Biochemist: The target is the Asp23/Gls24 family envelope stress response protein from Tissierellia bacterium.

Target sequence: MSIIKNYKHGIHVISEEVIEEIAYKAASECYGVVDLSPKSAGSVRSLLKMDPSNRGVKIEIVDNCVNVTLFLILRYGVKVSVVARNVMDNVKYKIEDLLDIPVESVNVSIEGVSTGE

Starting binder: SPTIFVDLKGDKVYMLWLRNAETDEPLTNYLIRIRKKGNTLILTLEDPDTGETVEAEVEVDEDLQVGEEQTETVTVETDDGELTFTVTVLREN

Folding the sequences together gives this model.
């Protein structure tokens, strides 16, 4: 039996880092997703890949609900809306299934398309 | 490239483009995050160099049909002064 805790008060059964990791993996496994793009211009930590929180996933917790933003690089030739729908559905499902916490929104920013090189 | 938002409760897909209102150039120097409360989209614009954010709200018409667009103009106050931009919202699904 899982216990859901209020994240706003600093009582942590579930950390934002765990939510990020689940979201990252759920998005990465979807067909058509090549990678998630860290977007942090000029950051030395990003250039050295030493900031795990900058993996193309942003988590916001508002009123005991999780809001996820994903920054994706897609495979050339995929239908963007189809891939985005599948990613959002899988990310919501995995978070709610594994952590039993409500997801209010998942949104996707398309950062680039791989040309198949 | 657009920012795509899916309303998980409504099973709707929106595509958003944010552009500087004066130059019509995309706001490529911000990270954009979106959440929805009712018919209000709450946009968070983050400066990736500083981590500072501003919020804007955009009302999506209840009767926006698939394939239709809605364009709104928004002004926010940033540390670098006022930013006025347009938000085009396309209902994809």
């Amino acid at each position: 039996m899982s216990i859901i805790k209020n994240y706003k008060h600093g009582i942590h059964v579930i950390s934002e880092e765990v939510i990020e990791e689940i979201a990252y993996k759920a998005a990465s496994e979807c067909y058509g997703v090549v990678d998630l793009s860290p977007k942090s211009a000029g950051s030395v930590r990003s250039l050295l890949k030493m900031d795990p929180s900058n993996r193309g996933v942003k988590i916001e917790i508002v009123d005991n609900c999780v809001n996820v933003t994903l920054f994706l690089i897609l495979r050339y030739g995929v239908k963007v809306s189809v891939v985005a729908r599948n990613v959002m559905d899988n990310v919501k499902y995995k978070i709610e299934d594994l952590l039993d916490i409500p997801v209010e929104s998942v949104n996707v920013s398309i950062e680039g398309v791989s040309t198949g090189e | 490239s657009p920012t795509i938002f899916v309303d998980l409760k409504g099973d709707k897909v929106y595509m958003l483009w944010l552009r500087n209102a004066e130059t019509d150039e995309p706001l490529t120097n911000y990270l954009i995050r979106i959440r929805k409360k009712g018919n209000t989209l709450i946009l968070t614009l983050e400066d990736p160099d500083t981590g500072e954010t501003v919020e804007a709200e955009v009302e999506v018409d209840e009767d926006l049909q698939v394939g239709e667009e809605q364009t709104e103009t928004v002004t926010v106050e940033t540390d670098d002064g006022e930013l006025t931009f347009t938000v085009t919202v396309l209902r994809e699904n």

Structural biologist: All structures and binding effects here come from computation rather than measurement.

Biochemist: The first trial changes the binder's R to Q at position 33 and K to A at position 37. What happens?

Structural biologist: Predicted affinity holds steady, so the starting design remains the running best. On binder strand 3, Q33 loses arginine's salt bridge to target E60 but rests against K58 and T69. A37 gives up only a faint contact.

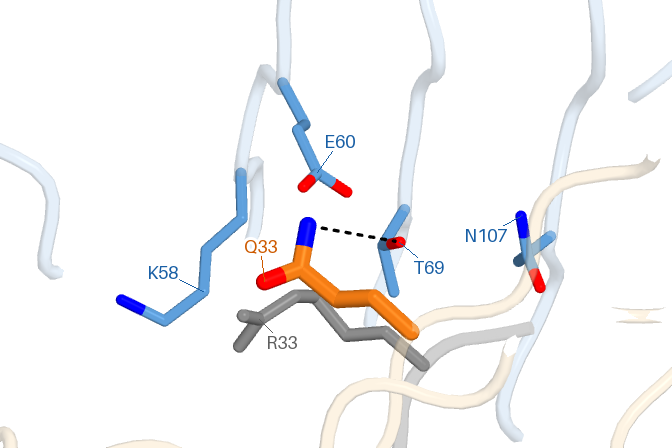
R to Q at position 33, old side chain gray and new orange, with target K58, E60 and T69 in blue. Here and below, any dashes link polar atoms that lie close in one sampled model; the discussion ignores those that don't recur across predictions.

Biochemist: And S to W at position 1, with R to Y at position 35?

Structural biologist: The modelled interface deteriorates. S1 grazed target I110, while R35 lay against target V62 and N67. The variant has no reliable pose, leaving the cause unclear.

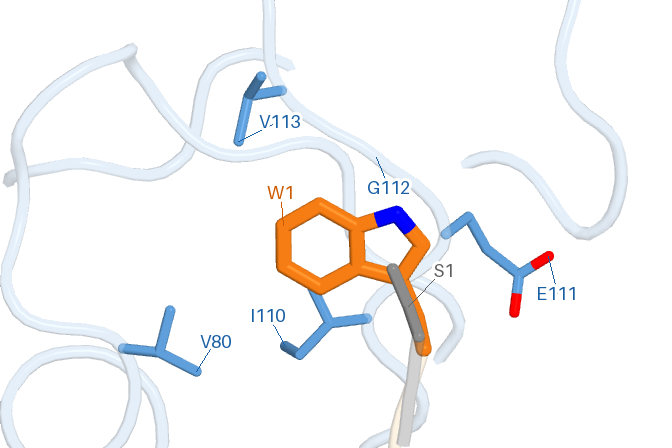
S to W at position 1, with target V80, I110 and E111.

Biochemist: What about L to E at position 8 and D to F at position 49?

Structural biologist: Predicted affinity decreases. Of these loop residues, L8 leaned on target K92 and S105, and D49 hardly reached the target. Losing leucine's packing may matter, but no dependable pose confirms it.

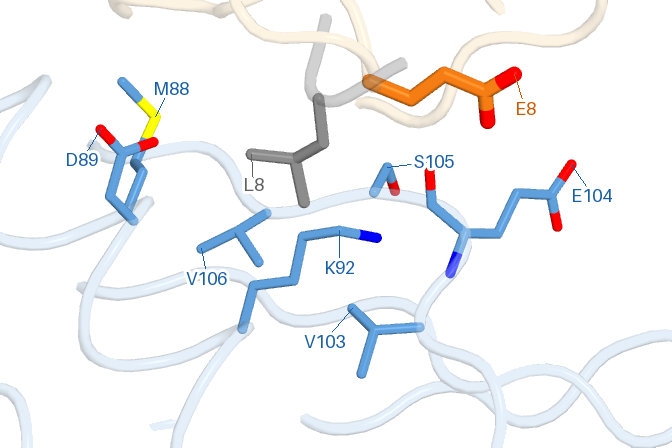
L to E at position 8, with target K92 and S105.

Biochemist: V to E at position 13, plus K to R at position 36?

Structural biologist: Predicted affinity is essentially unchanged. On strand 2, E13 replaces packing against target R85 with a salt bridge, but binder D11 loses its own bridge there, suggesting an even trade. Position 36 still only brushes target E104.

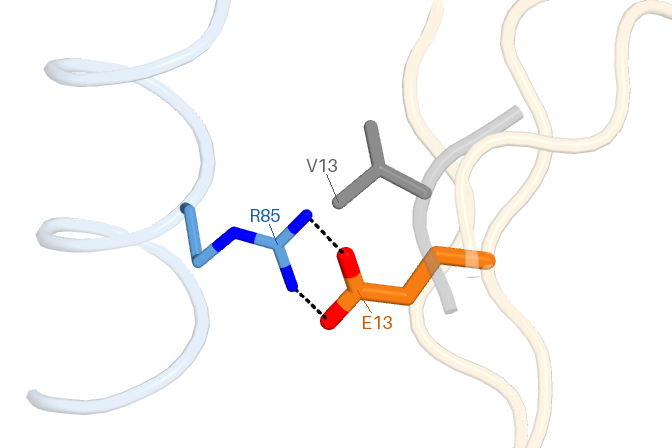
V to E at position 13, with target R85.

Biochemist: How about I to R at position 4 and P to M at position 48?

Structural biologist: The modelled interface deteriorates, and the binder's placement becomes uncertain. I4, on strand 1, sat against target A84 and I110, a nonpolar patch that probably suits a charge poorly. P48 only skimmed target S40.

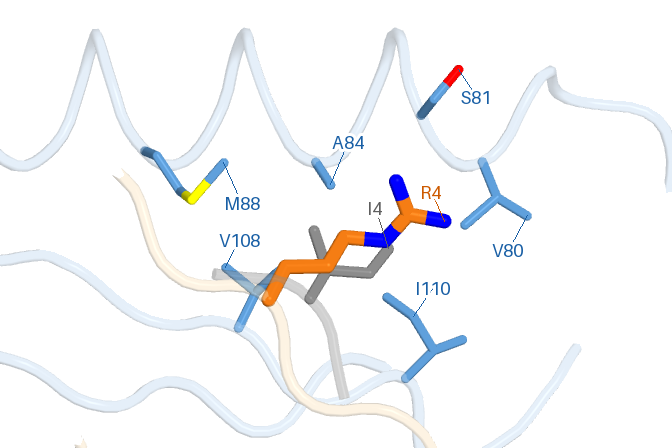
I to R at position 4, with target A84, V108 and I110.

Biochemist: And T to F at position 3, with P to V at position 48?

Structural biologist: Predicted affinity increases, making this the running best. Where T3 made glancing contacts, F3 forms a backbone hydrogen bond with target I110. V48 touches the target only lightly. Strand 1 appears to slide along the target, though neither substitution can be credited alone.

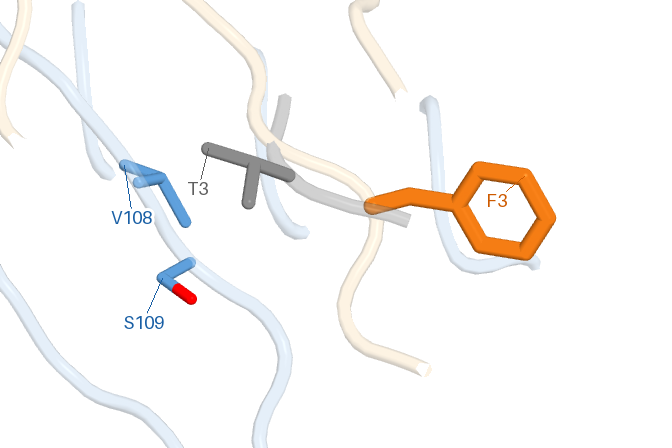
T to F at position 3, with target V108 and S109.

Biochemist: From there, F to M at position 3 and I to F at position 34?

Structural biologist: That pair decreases predicted affinity. Both old residues bonded through their backbones, F3 to target I110 and I34 to target S105 and N107. Without a trustworthy pose, those contacts don't explain the loss.

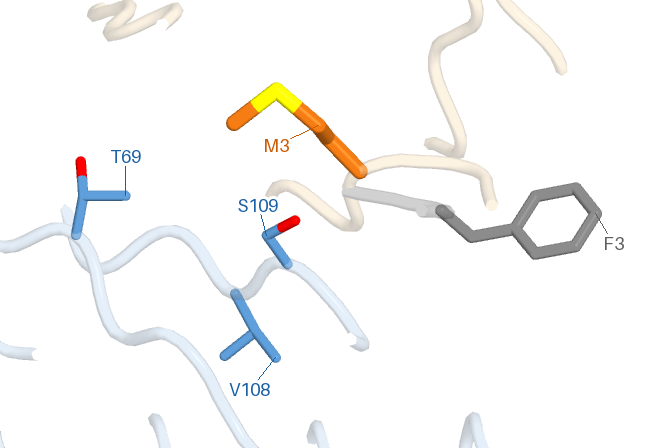
F to M at position 3, with target T69, V108 and S109.

Biochemist: What of F to Y at position 3 and K to Y at position 36?

Structural biologist: The modelled interface fares about the same, so neither is kept. Y3 preserves the backbone bond. Y36 settles against target E104 and S105, perhaps offset by binder V13 leaving target R85.

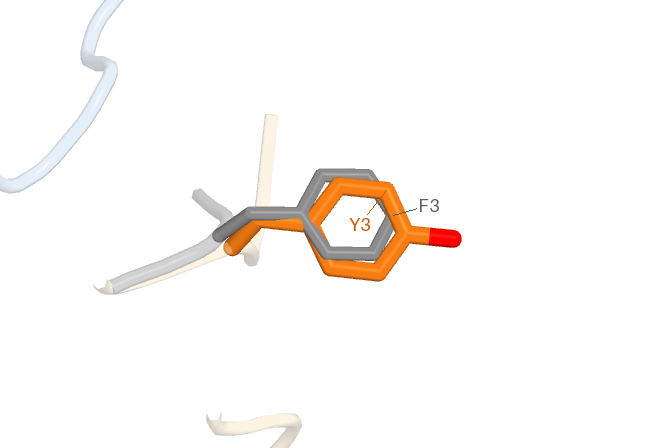
F to Y at binder position 3.

Biochemist: I to V at position 34, together with R to Y at position 35?

Structural biologist: Predicted affinity decreases, with no convincing pose. In the running best, R35 forms a salt bridge with target E60 and lies against V62 and N67. Both variants carrying Y35 lose ground, hinting that arginine fits better, although neither isolates it.

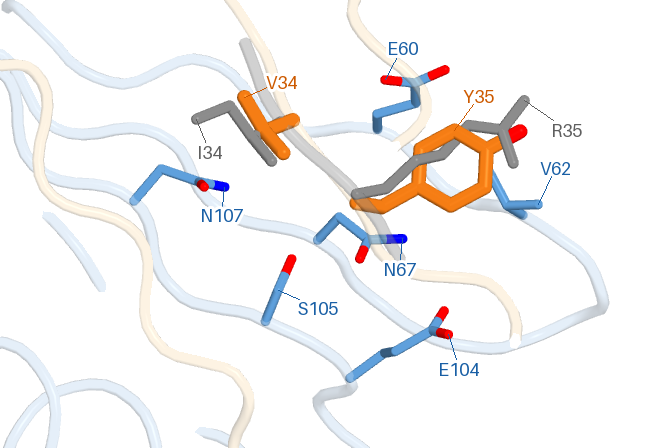
I to V at position 34 and R to Y at position 35, with target E60, V62, N67 and N107.

Biochemist: And F to W at position 3, with K to E at position 9?

Structural biologist: The modelled interface deteriorates sharply. Loop residue K9 packed and paired backbones with target E104, which glutamate might repel. Tryptophan could also be too bulky; no reliable pose settles it.

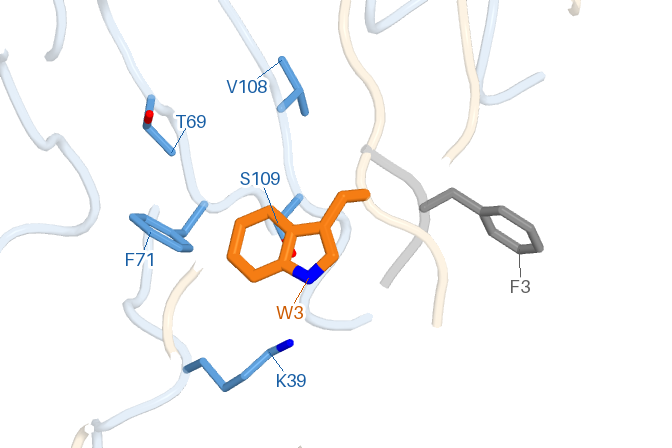
F to W at position 3, with target T69, F71 and S109.

Biochemist: What about F to S at position 5 and V to S at position 6?

Structural biologist: Predicted affinity decreases, and the binder cannot be placed with confidence. F5 covered target V80, S81, A84 and M88, while V6 made only light contacts. Small, polar serine probably cannot replace that ring.

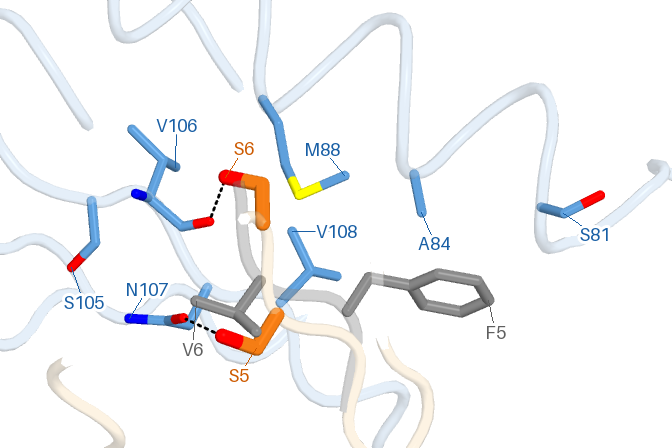
F to S at position 5 and V to S at position 6, with target A84, M88 and N107.

Biochemist: I to Y at position 4, plus T to S at position 28?

Structural biologist: The modelled interface improves, and both carry forward. I4 had come to merely graze target S109, whereas Y4 packs against it, plausibly through its broader surface. S28, in a loop, loses a faint contact with target K39.

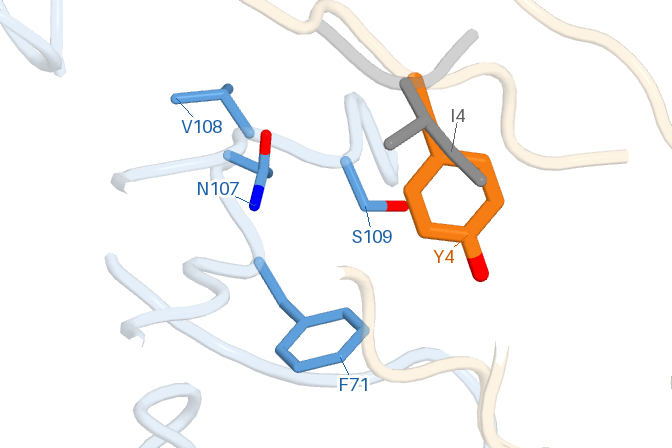
I to Y at position 4, with target N107, V108 and S109.

Biochemist: How do F to N at position 5 and L to P at position 8 fare?

Structural biologist: Predicted affinity decreases steeply, leaving no credible pose. F5 was still covering the patch around target A84, which asparagine probably fills poorly. L8 had no steady contact, but proline could distort its loop.

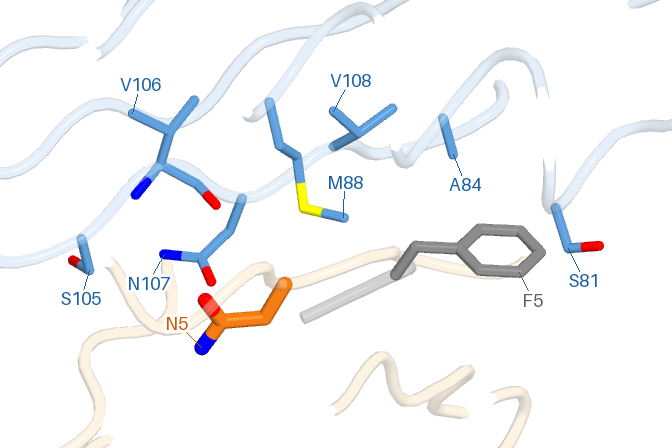
F to N at position 5, laid onto the earlier pose, with target S81, A84 and M88.

Biochemist: And P to V at position 2, with I to V at position 34?

Structural biologist: The modelled interface deteriorates. Position 2, previously a light contact, takes over binder F3's backbone bond to target I110. V34 keeps its bond to target N107 but loses packing there and a bond to T69. These exchanges reveal no clear cause.

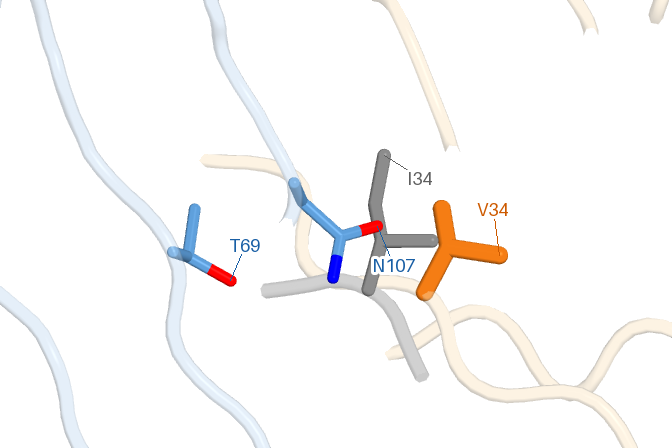
I to V at position 34, with target T69 and N107.

Biochemist: What about V to W at position 6 and I to A at position 34?

Structural biologist: Predicted affinity increases, giving a new running best. V6 rested on target N107; W6 spreads across target R85, M88, D89 and K92 and pairs backbones with V106. A34 retains its bond to target N107. The large ring plausibly anchors against the helix, but the pose also shifts, so credit is uncertain.

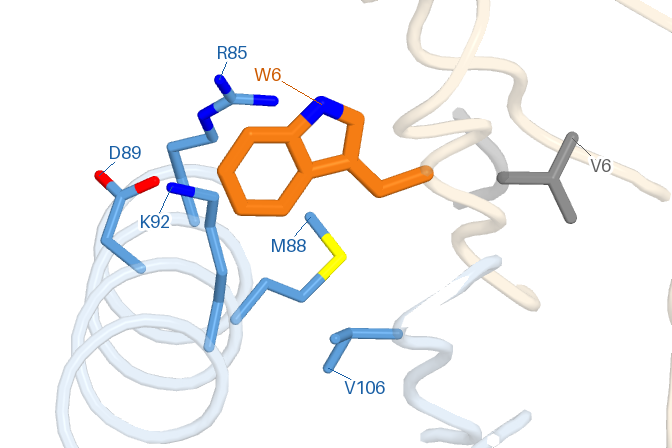
V to W at position 6, the old binder laid onto the new pose, with target R85, M88 and K92.

Biochemist: Now F to N at position 5, with L to V at position 8?

Structural biologist: The modelled interface improves, and both are kept. After the shift, F5 lay on polar target S105 and N107, and N5 now hydrogen-bonds to that N107. V8 keeps leucine's contacts, while binder D11 and V13 regain target R85. The new surroundings, or the absence of proline, may explain why asparagine is tolerated this time.

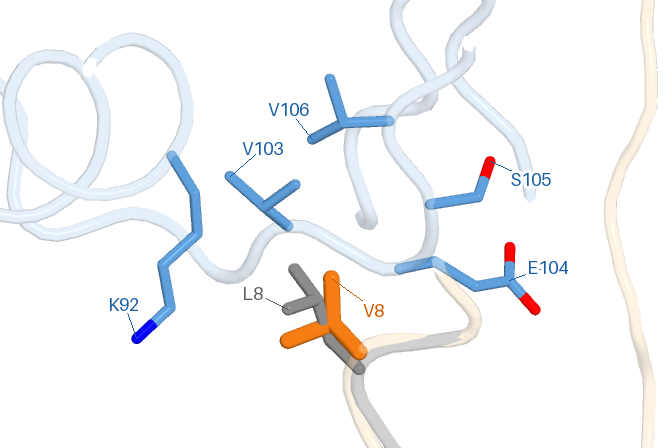
L to V at position 8, with target K92, V103, E104 and S105.

Biochemist: Y to R at position 4, plus I to Q at position 32?

Structural biologist: There is a large decrease in predicted affinity, and no dependable pose. Y4 had taken over target V80, S81, A84 and M88, while I32 only brushed target T69 and F71. Charge on that largely nonpolar patch is again the likely problem.

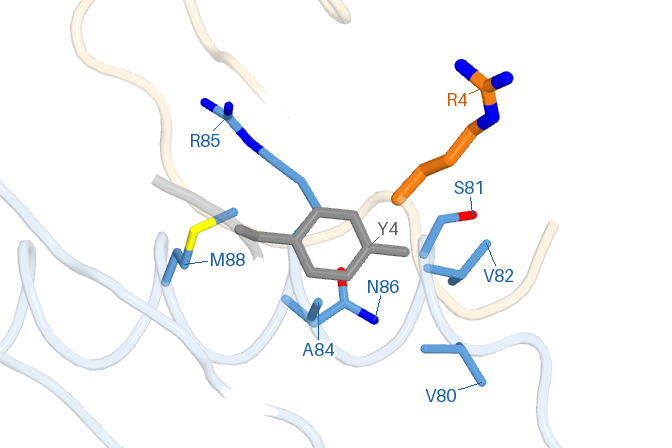
Y to R at position 4, laid onto the earlier pose, with target V80, A84 and M88.

Biochemist: And Y to F at position 4, with G to Q at position 51?

Structural biologist: Predicted affinity stays level, so the running best stands. F4 keeps tyrosine's contacts, suggesting the hydroxyl is dispensable. Q51 loses a faint contact with target R45.

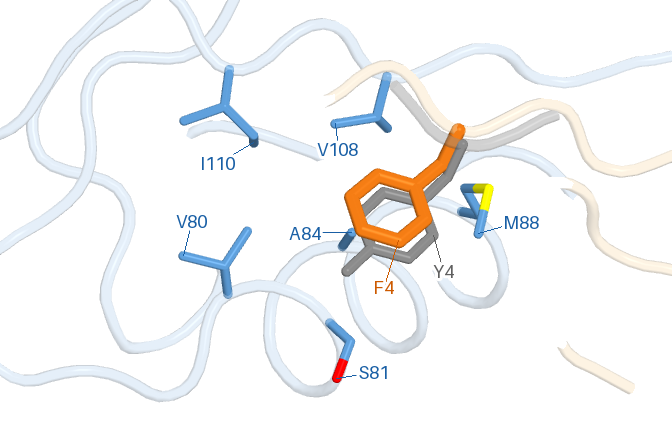
Y to F at position 4, with target V80, S81, A84 and M88.

Biochemist: Which design is best overall?

Structural biologist: The one from the trial introducing N5 and V8. Its modelled interface is confident and greatly improved over the start: SPFYNWDVKGDKVYMLWLRNAETDEPLSNYLIRARKKGNTLILTLEDVDTGETVEAEVEVDEDLQVGEEQTETVTVETDDGELTFTVTVLREN

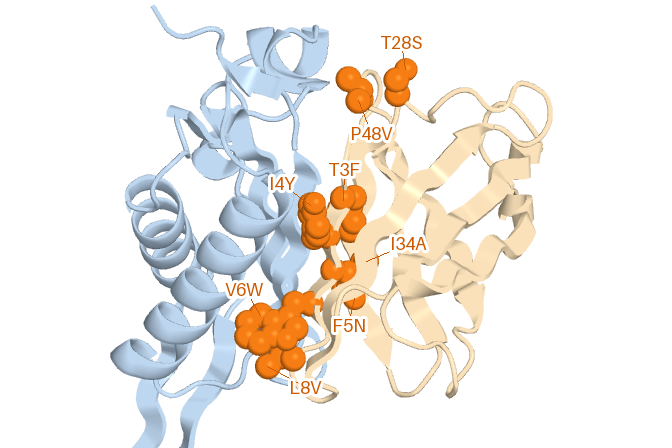
The final complex, target pale blue and binder pale orange, with side chains that differ from the start as orange spheres.

Biochemist: So what does this target want from a binder?

Structural biologist: The predictions favor backbone pairing from binder positions 2, 4, 6 and 8 to target I110, V108, V106 and E104. They favor an aromatic ring at 4 and tryptophan at 6 against the target helix, a compact nonpolar residue at 8, and a polar partner for target N107 at 5. In support, binder D11 and V13 meet target R85, binder L31 covers target F71, and binder R33 and K37 pair with target E60 and D63.

Since substitutions came in pairs, individual preferences are inferences. The predictions argue against arginine at 4, tyrosine at 35, glutamate at 8 or 9, and proline at 8. Above all, they favor keeping a sizeable hydrophobic side chain over target A84, whichever binder position the pose puts there.